Fitting an Antibody to a Cysteine-Rich KTR Domain

The target is a cysteine-rich KTR domain-containing protein from Eubacteriales. The site considered here is built from loops and short strands, with lysines, arginines and histidines surrounding several cysteines.

Target sequence: MQRAAKPAKLAVKNGWIICPVCKQRTHQHVGPNVEAKGLELWCHRCKTVHVVNIVGGQCFLVSPCR

Starting antibody Fv: VH: QVQLVQSGAEVKKPGSSVKVSCKASGGNFRRSPTSWVRQAPGQGLEWMGWILPILGRTNYAQKFQGRVIITADESSNTAYMELNSLKSEDTAVYYCAKEELNDDDDDDDDPVEGLAIWGQGTMVTVSS VL: DIVLTQTPLSLPVSLGDQASISCRSSQSLLDSYGNTFLHWYLQKPGQSPKLLIYKYSNRLSGVPDRFSGSGSGTDFTLKISRVEAEDLGVYFCSQDGNTLHITFGAGTKLELK

Here is the predicted structure of the unmutated complex.
């Protein structure tokens, strides 16, 4: 199995995760010490779900959006 | 400012189909959903479905599942709603509508959410 | 789908009256982020619907402050402190919160006595 590609890093603006599809601010805020694995991030604006990991104030996409 | 301009009024016979267009001027058409909402004369608003063009993803209200097809053409910034097997009760004004997207330079405040942008409506009359 | 029940369906008023319109949801509209996506629209005769209030209490820019929205969970209210002629028409509540589907209430017609 080939080495997995590096997970895409999602934009964060003023502590809010930015939806990678519609580029609008989601309602998920992240502090610098927040950790989450496999969090289902809902974007209300474009009705998409994104599975993410949050570590060190950064958000990483785990799987393609639905 | 985003505007939605719809195709003109149509008169159809029962059993036929209609396809209404909705052209978006400006905005980010591909990355935001377009909804279709209809209103029979003297009646309320009835959501039919939406499309998210970048994913080609649609969702339809249960009432219209199997009869409605919503599509989008990113090259012309145009959404389409096709309603098949028309009946007299499908006589209505058909609207397209969208949420207003925030600009990247002024999104610190609470964003406006809800269908802020509406087309002018397209009257579809189904008569024998 | 989430059902929104509006009352009354018709609300006759005199100009200057206070008006109150109710919208009740078949299930809570409070999401896990603490948001409530319940919106109010006004449709004047011959016109497209116009968004007035979003997320139950936030007035759109240009909407007069005589309009106010309140509520929580399943019960929501739109109030007009002093009805003016330009306020006449049909008011709809709408939700687009917990599902992929949008639903509307049946509407409340605000009309002169």
């Amino acid at each position: 199995m080939q080495r997995a590609a590096k997970p895409a890093k999602l934009a964060v603006k003023n502590g809010w995760i930015i939806c990678p599809v519609c580029k609008q601010r989601t309602h998920q805020h992240v502090g610098p010490n927040v950790e989450a694995k496999g969090l289902e991030l809902w974007c209300h604006r474009c009705k998409t779900v994104h599975v993410v990991n949050i570590v060190g104030g950064q958000c990483f996409l785990v799987s393609p959006c639905r | 400012q985003v505007q939605l301009v719809q195709s003109g009024a149509e008169v159809k016979k029962p059993g036929s189909s209609v396809k209404v267009s909705c052209k978006a001027s400006g905005g980010n058409f591909r990355r935001s959903p377009t909804s279709w909402v209809r209103q029979a004369p003297g009646q309320g608003l009835e959501w039919m479905g939406w499309i998210l063009p970048i994913l080609g993803r649609t969702n339809y209200a249960q009432k219209f599942q199997g009869r409605v097809i919503i599509t989008a053409d990113e090259s012309s910034n145009t959404a389409y709603m096709e309603l098949n097997s028309l009946k007299s009760e499908d006589t209505a004004v058909y609207y397209c509508a969208k949420e207003e997207l925030n600009d990247d330079d002024d999104d610190d405040d609470d964003p406006v959410e809800g269908l802020a942008i509406w087309g002018q409506g397209t009257m579809v009359t189904v008569s024998s | 789908d989430i059902v929104l029940t509006q009352t009354p369906l018709s609300l006759p008023v005199s100009l200057g009256d206070q008006a109150s319109i109710s919208c009740r949801s078949s299930q809570s509209l409070l999401d896990s982020y603490g948001n409530t996506f319940l919106h109010w629209y006004l449709q004047k005769p011959g016109q497209s619907p116009k968004l007035l209030i979003y997320k139950y209490s936030n007035r759109l820019s240009g909407v007069p402050d005589r309009f106010s929205g309140s509520g929580s969970g399943t019960d929501f209210t739109l109030k007009i402190s002093r009805v003016e002629a330009e306020d006449l028409g049909v008011y709809f509540c709408s939700q687009d919160g917990n599902t992929l589907h949008i639903t509307f209430g049946a509407g409340t017609k605000l009309e002169l006595k």

Antibody residues carry H: for the heavy chain or L: for the light chain and are numbered sequentially along each chain. Residues without a prefix, such as the histidines H27 and H44, belong to the target. Each round applies one or more mutations to the working design, the best one so far, and compares the result with it. All structures and binding outcomes here come from prediction, and none has been measured.

Round 1 tries H:N102L, which scores about level with the starting design. The asparagine hydrogen-bonds to Q24 through its backbone, and leucine does the same. A main-chain contact can survive a change of side chain, which probably explains the tolerance. The working design keeps asparagine.

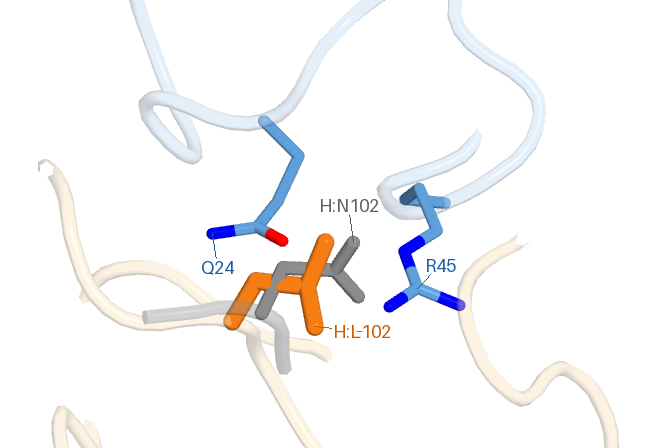
H:N102L near Q24 and R45, with the old side chain gray, the new one orange and target residues blue. Throughout, dashed lines are the polar contacts of just the one model drawn; the description keeps to bonds found in a majority of the models.

Round 2 combines H:R31Y with L:D96G, and the modelled interface deteriorates sharply. H:R31 hydrogen-bonds to the V21 backbone and rests against V21 and the like-charged K23, while L:D96 hydrogen-bonds to H44 and K47. The variant cannot be placed reliably on the target, so its contacts are unknown. Losing either polar side chain could be responsible, and both mutations are dropped.

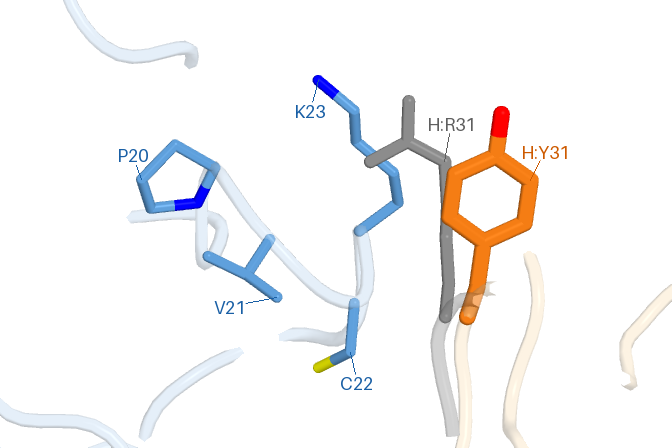
H:R31Y laid onto the earlier design's pose, beside target residues P20, V21, C22 and K23.

In round 3, L:F37R leaves predicted binding about unchanged. Phenylalanine lies against H27 and H44, whereas arginine keeps only H44 and brings its positive charge near K47. Elsewhere, L:Y33 gains contact with H44 and a hydrogen bond to the W42 backbone, while H:L55 leaves C65. The gains may offset the losses, and phenylalanine stays.

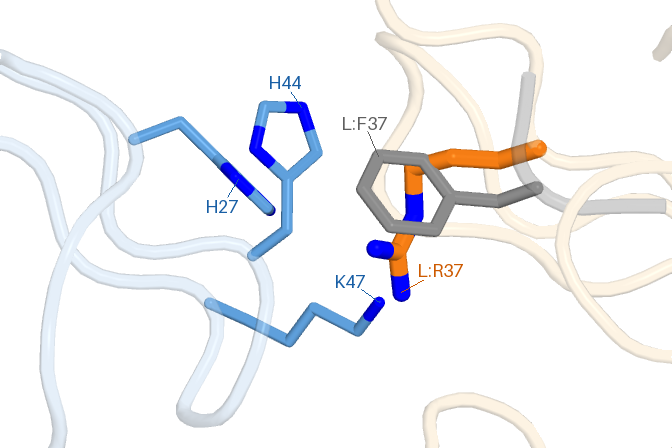
L:F37R with target residues H27, H44 and K47.

Round 4 introduces H:L52V and H:D109S, a pair expected to hurt binding badly. H:L52 sits against C46, and the H:D109 backbone hydrogen-bonds to R25. No dependable arrangement emerges for the variant. Valine may be too short to reach C46, or serine may weaken the acidic loop's attraction to this basic site, but the effects cannot be separated. Neither is kept.

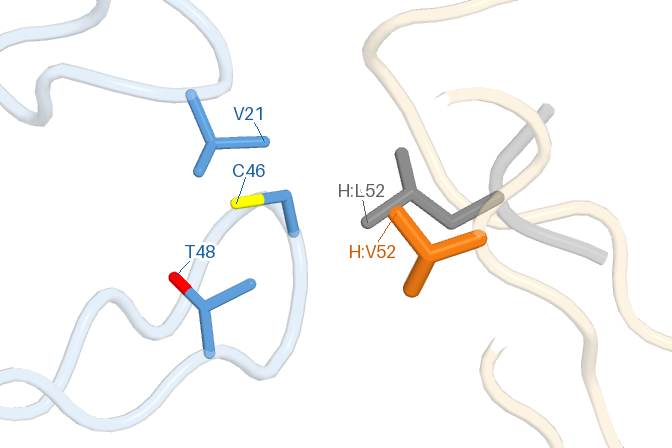
H:L52V with target residues V21, C46 and T48.

Round 5 pairs H:R57E with H:D107E and scores far below the working design. H:R57 hydrogen-bonds to the backbones of K47 and R66, while H:D107 forms a salt bridge with K13 and a backbone hydrogen bond to R25. Glutamate cannot replace arginine as a hydrogen-bond donor, which is one plausible cause, though the variant's position is too uncertain to confirm it. Both mutations are discarded.

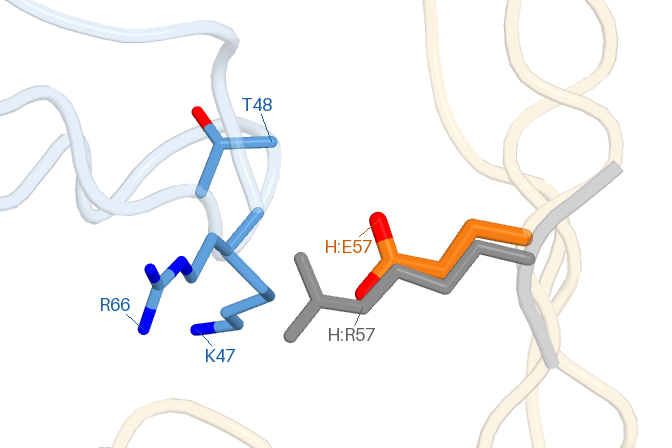
H:R57E superimposed on the earlier design's pose, near target residues K47, T48 and R66.

Round 6 tests H:L101F, which is predicted to boost binding. At this position in the third heavy-chain loop, leucine touches only Q24, but phenylalanine reaches C22 and R45 as well. The broader ring appears to cover this surface better, even though H:R31 stops packing against V21 and H:V112 loses its backbone hydrogen bond to R45. H:F101 enters the working design.

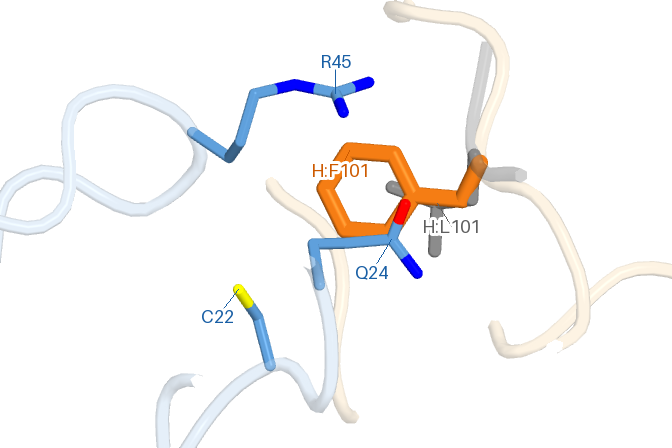
H:L101F with target residues C22, Q24 and R45.

With H:P33A and H:L52F in round 7, the modelled interface deteriorates. Both original residues lie against C46. Phenylalanine keeps that contact and adds C22, but alanine has no steady partner. Polar contacts form with R45 and C46, while H:F101 loses C22, H:L55 loses C65 and H:R57 loses its bond to R66. The new ring may crowd its neighbours, or alanine may leave a gap. The pair is set aside.

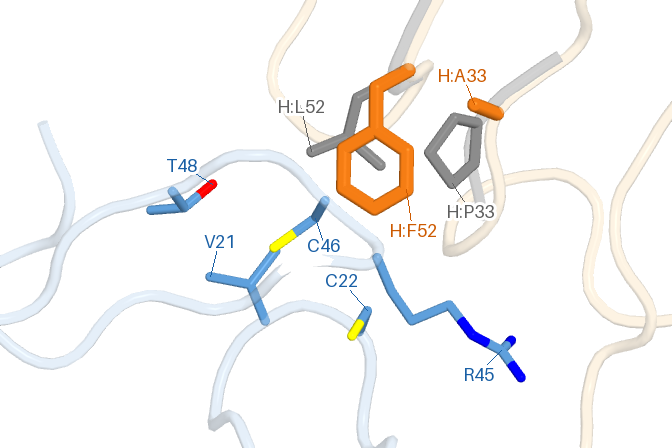
H:L52F and H:P33A with target residues V21, C22, R45, C46 and T48.

Round 8 makes L:Y33I, which is predicted to diminish binding. Tyrosine in the first light-chain loop spans H27 and Q28, while isoleucine reaches only H27. The heavy chain also adjusts: H:P111 and H:V112 gain contacts, but H:F101 and H:L55 lose some. The ring's reach seems useful here, and tyrosine remains.

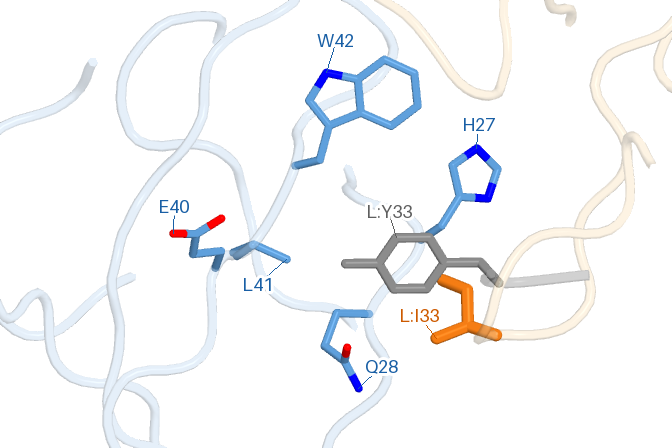
L:Y33I with target residues H27, Q28, E40, L41 and W42.

Round 9 brings in H:P33L and L:L100R, and the variant scores above the working design. H:L33 keeps proline's contact with C46 and extends to K47. L:R100 preserves leucine's packing against W42 and K47 and adds hydrogen bonds to the K47 and R66 backbones. Arginine can suit even a basic site when its partners are backbone carbonyls. Meanwhile, H:P111 and H:V112 engage R45, H:F101 gives up C22 and R45, and H:L55 leaves C65. Either mutation could account for the gain, and both are carried forward.

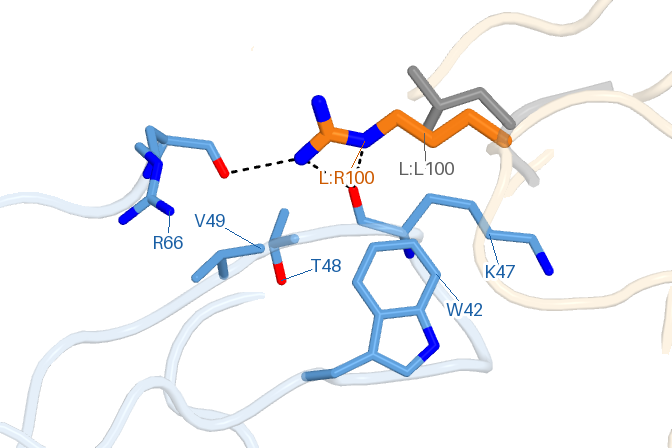
L:L100R with target residues W42, K47, T48, V49 and R66.

In round 10, H:L33Y and H:D103G together are expected to hurt binding severely. H:L33 fits against C46 and K47, whereas H:D103 only grazes K13 and Q24. The variant has no trustworthy placement. Tyrosine may be too bulky, or glycine may loosen the third heavy-chain loop, and the working design takes neither.

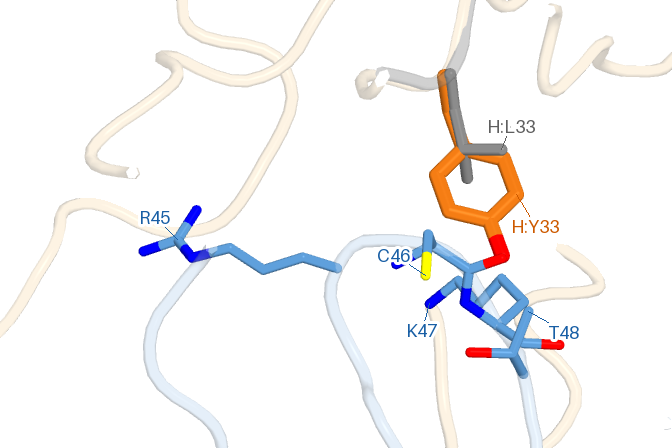
H:L33Y laid onto the earlier design's pose, beside target residues R45, C46, K47 and T48.

Round 11 tries H:D105I, with no appreciable change in predicted binding. Aspartate touches K13, while isoleucine also reaches I18, Q24 and R25, and H:L55 regains C65. The wider contact brings no clear benefit, perhaps because it costs a negative charge beside basic residues. Aspartate is retained.

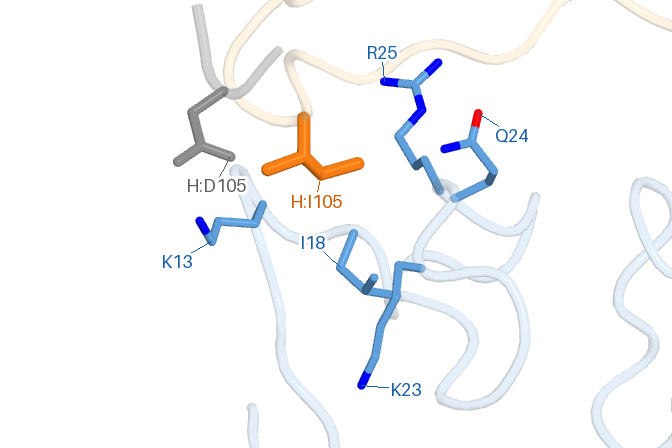
H:D105I with target residues K13, I18, K23, Q24 and R25.

Round 12 tests H:L33Q, which scores far below the working design. Glutamine still touches C46 and even hydrogen-bonds to its backbone, but leucine's contact with K47 is gone. Farther away, H:E113 trades its H27 hydrogen bond and R45 packing for a salt bridge with R45, and H:P111 leaves R45. This isolated mutation suggests that nonpolar packing matters more here than an added hydrogen bond. Leucine stays.

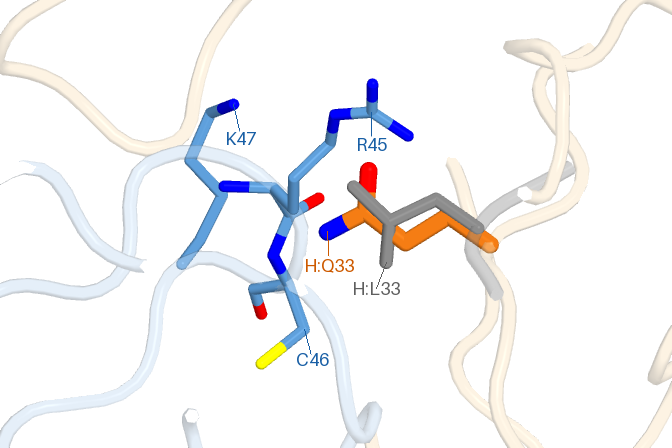
H:L33Q with target residues R45, C46 and K47.

Round 13 combines H:D107E with L:K55S, and the modelled interface neither improves nor deteriorates appreciably. By now H:D107 only skims N14 and R25, and glutamate just brushes N14. Serine loses lysine's faint contact with H27, while contacts shift around H:E113 and L:Y33. Neither mutation is adopted. The tolerance of H:D107E points toward H:R57E as the trouble in round 5, although H:D107 is more engaged in that earlier design.

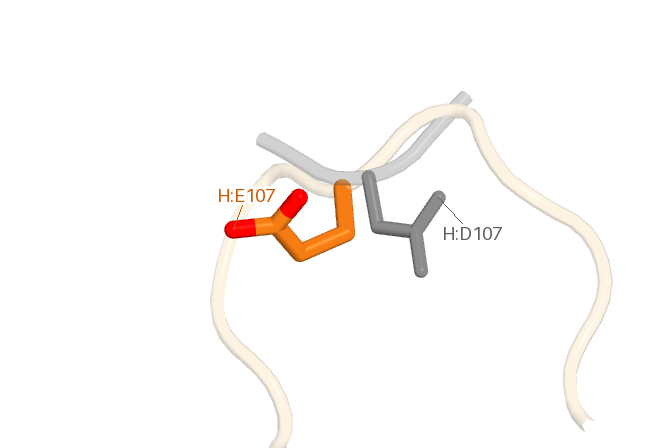
H:D107E, with no target residue close enough to be drawn.

Round 14 introduces H:E113Y and L:N98G, and the modelled interface improves. Glutamate hydrogen-bonds to H27 and H44 and lies along R45. Tyrosine keeps the H27 bond and packs against H27, H44 and R45, whose flat side-chain groups plausibly suit an aromatic ring. Glycine gives up asparagine's contact with W42, H:P111 leaves R45, and L:N35 loses its bond to H27. The tyrosine offers the more visible explanation, but its effect is not isolated. Both mutations join the working design.

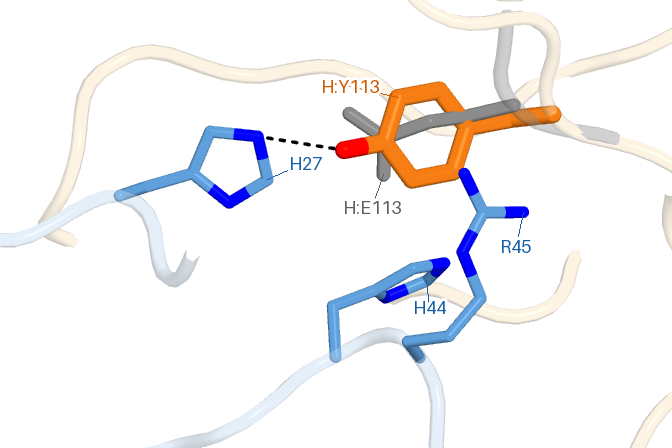
H:E113Y with target residues H27, H44 and R45.

In round 15, H:L55W with L:F37A is predicted to diminish binding greatly. Tryptophan retains leucine's contacts with V21 and C65 and adds T48, while H:R57 stops packing against R66. Alanine scarcely reaches H44, where phenylalanine covers both H27 and H44. New L:Y33 contacts with E40 and W42 do not compensate. Uncovering the histidines is a likely cost, although tryptophan's bulk may also contribute. Both are rejected.

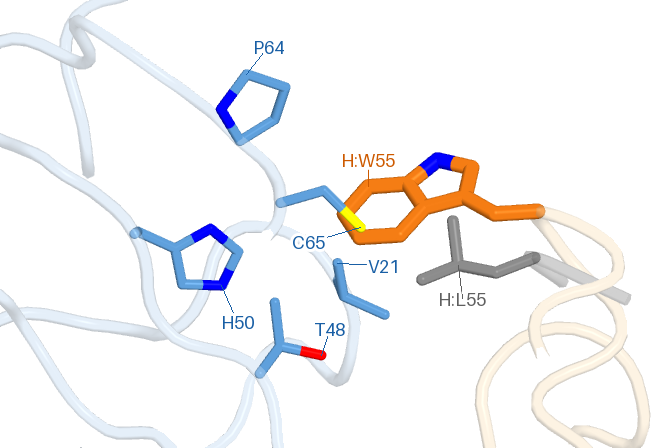
H:L55W with target residues V21, T48, H50, P64 and C65.

Round 16 applies H:E99R and H:D109E, and the variant scores far below the working design. H:E99 forms a salt bridge with R45, whereas H:D109 now makes only glancing contact with R25. The new complex cannot be modelled with confidence, but turning attraction to R45 into repulsion is a reasonable suspect. Neither mutation is kept.

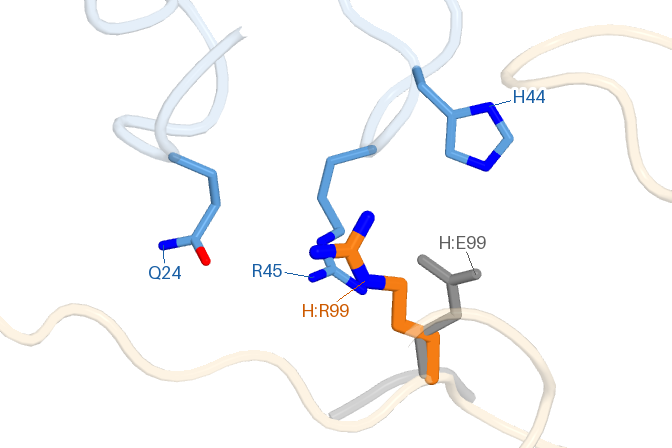
H:E99R superimposed on the earlier design's pose, near target residues Q24, H44 and R45.

The best design overall comes from round 14 and carries H:P33L, H:L101F, H:E113Y, L:N98G and L:L100R. It scores far above the starting antibody, and its interface is predicted with confidence.

Final sequence: VH: QVQLVQSGAEVKKPGSSVKVSCKASGGNFRRSLTSWVRQAPGQGLEWMGWILPILGRTNYAQKFQGRVIITADESSNTAYMELNSLKSEDTAVYYCAKEEFNDDDDDDDDPVYGLAIWGQGTMVTVSS VL: DIVLTQTPLSLPVSLGDQASISCRSSQSLLDSYGNTFLHWYLQKPGQSPKLLIYKYSNRLSGVPDRFSGSGSGTDFTLKISRVEAEDLGVYFCSQDGGTRHITFGAGTKLELK

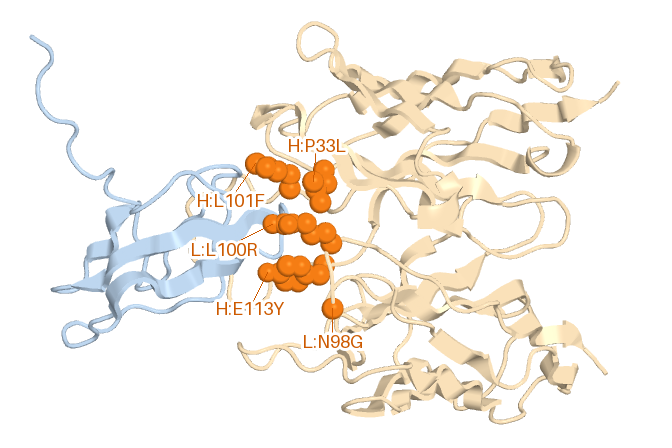
The final complex, with the target pale blue, the antibody pale orange and side chains that differ from the start as orange spheres.

Against this target, the predictions favor nonpolar and aromatic packing supported by well-placed polar groups. Around C46 and K47, they prefer a medium-sized hydrophobic residue, H:L33, alongside H:W50 and H:L52. Beside Q24, they prefer the ring of H:F101, and across H27 and Q28, that of L:Y33. Single mutations support the choices at H:L33, H:F101 and L:Y33. Paired mutations suggest that H27 and H44 also benefit from the cover of H:Y113 and a large side chain at L:F37, where arginine is tolerated.

The favored polar groups have specific partners. The acidic H:E99 pairs with R45, L:D96 engages H44 and K47, and the arginines H:R31, H:R57 and L:R100 donate hydrogen bonds to the target backbone. The evidence for these comes from paired mutations, so their individual contributions remain uncertain.

The predictions argue against putting glutamine, and possibly a bulky ring, in place of H:L33, against trimming the side chains that cover the histidines, and against reversing the charge of H:R57 or H:E99. They show little to gain from hydrophobic replacements at H:N102 or H:D105, even where these touch more of the target.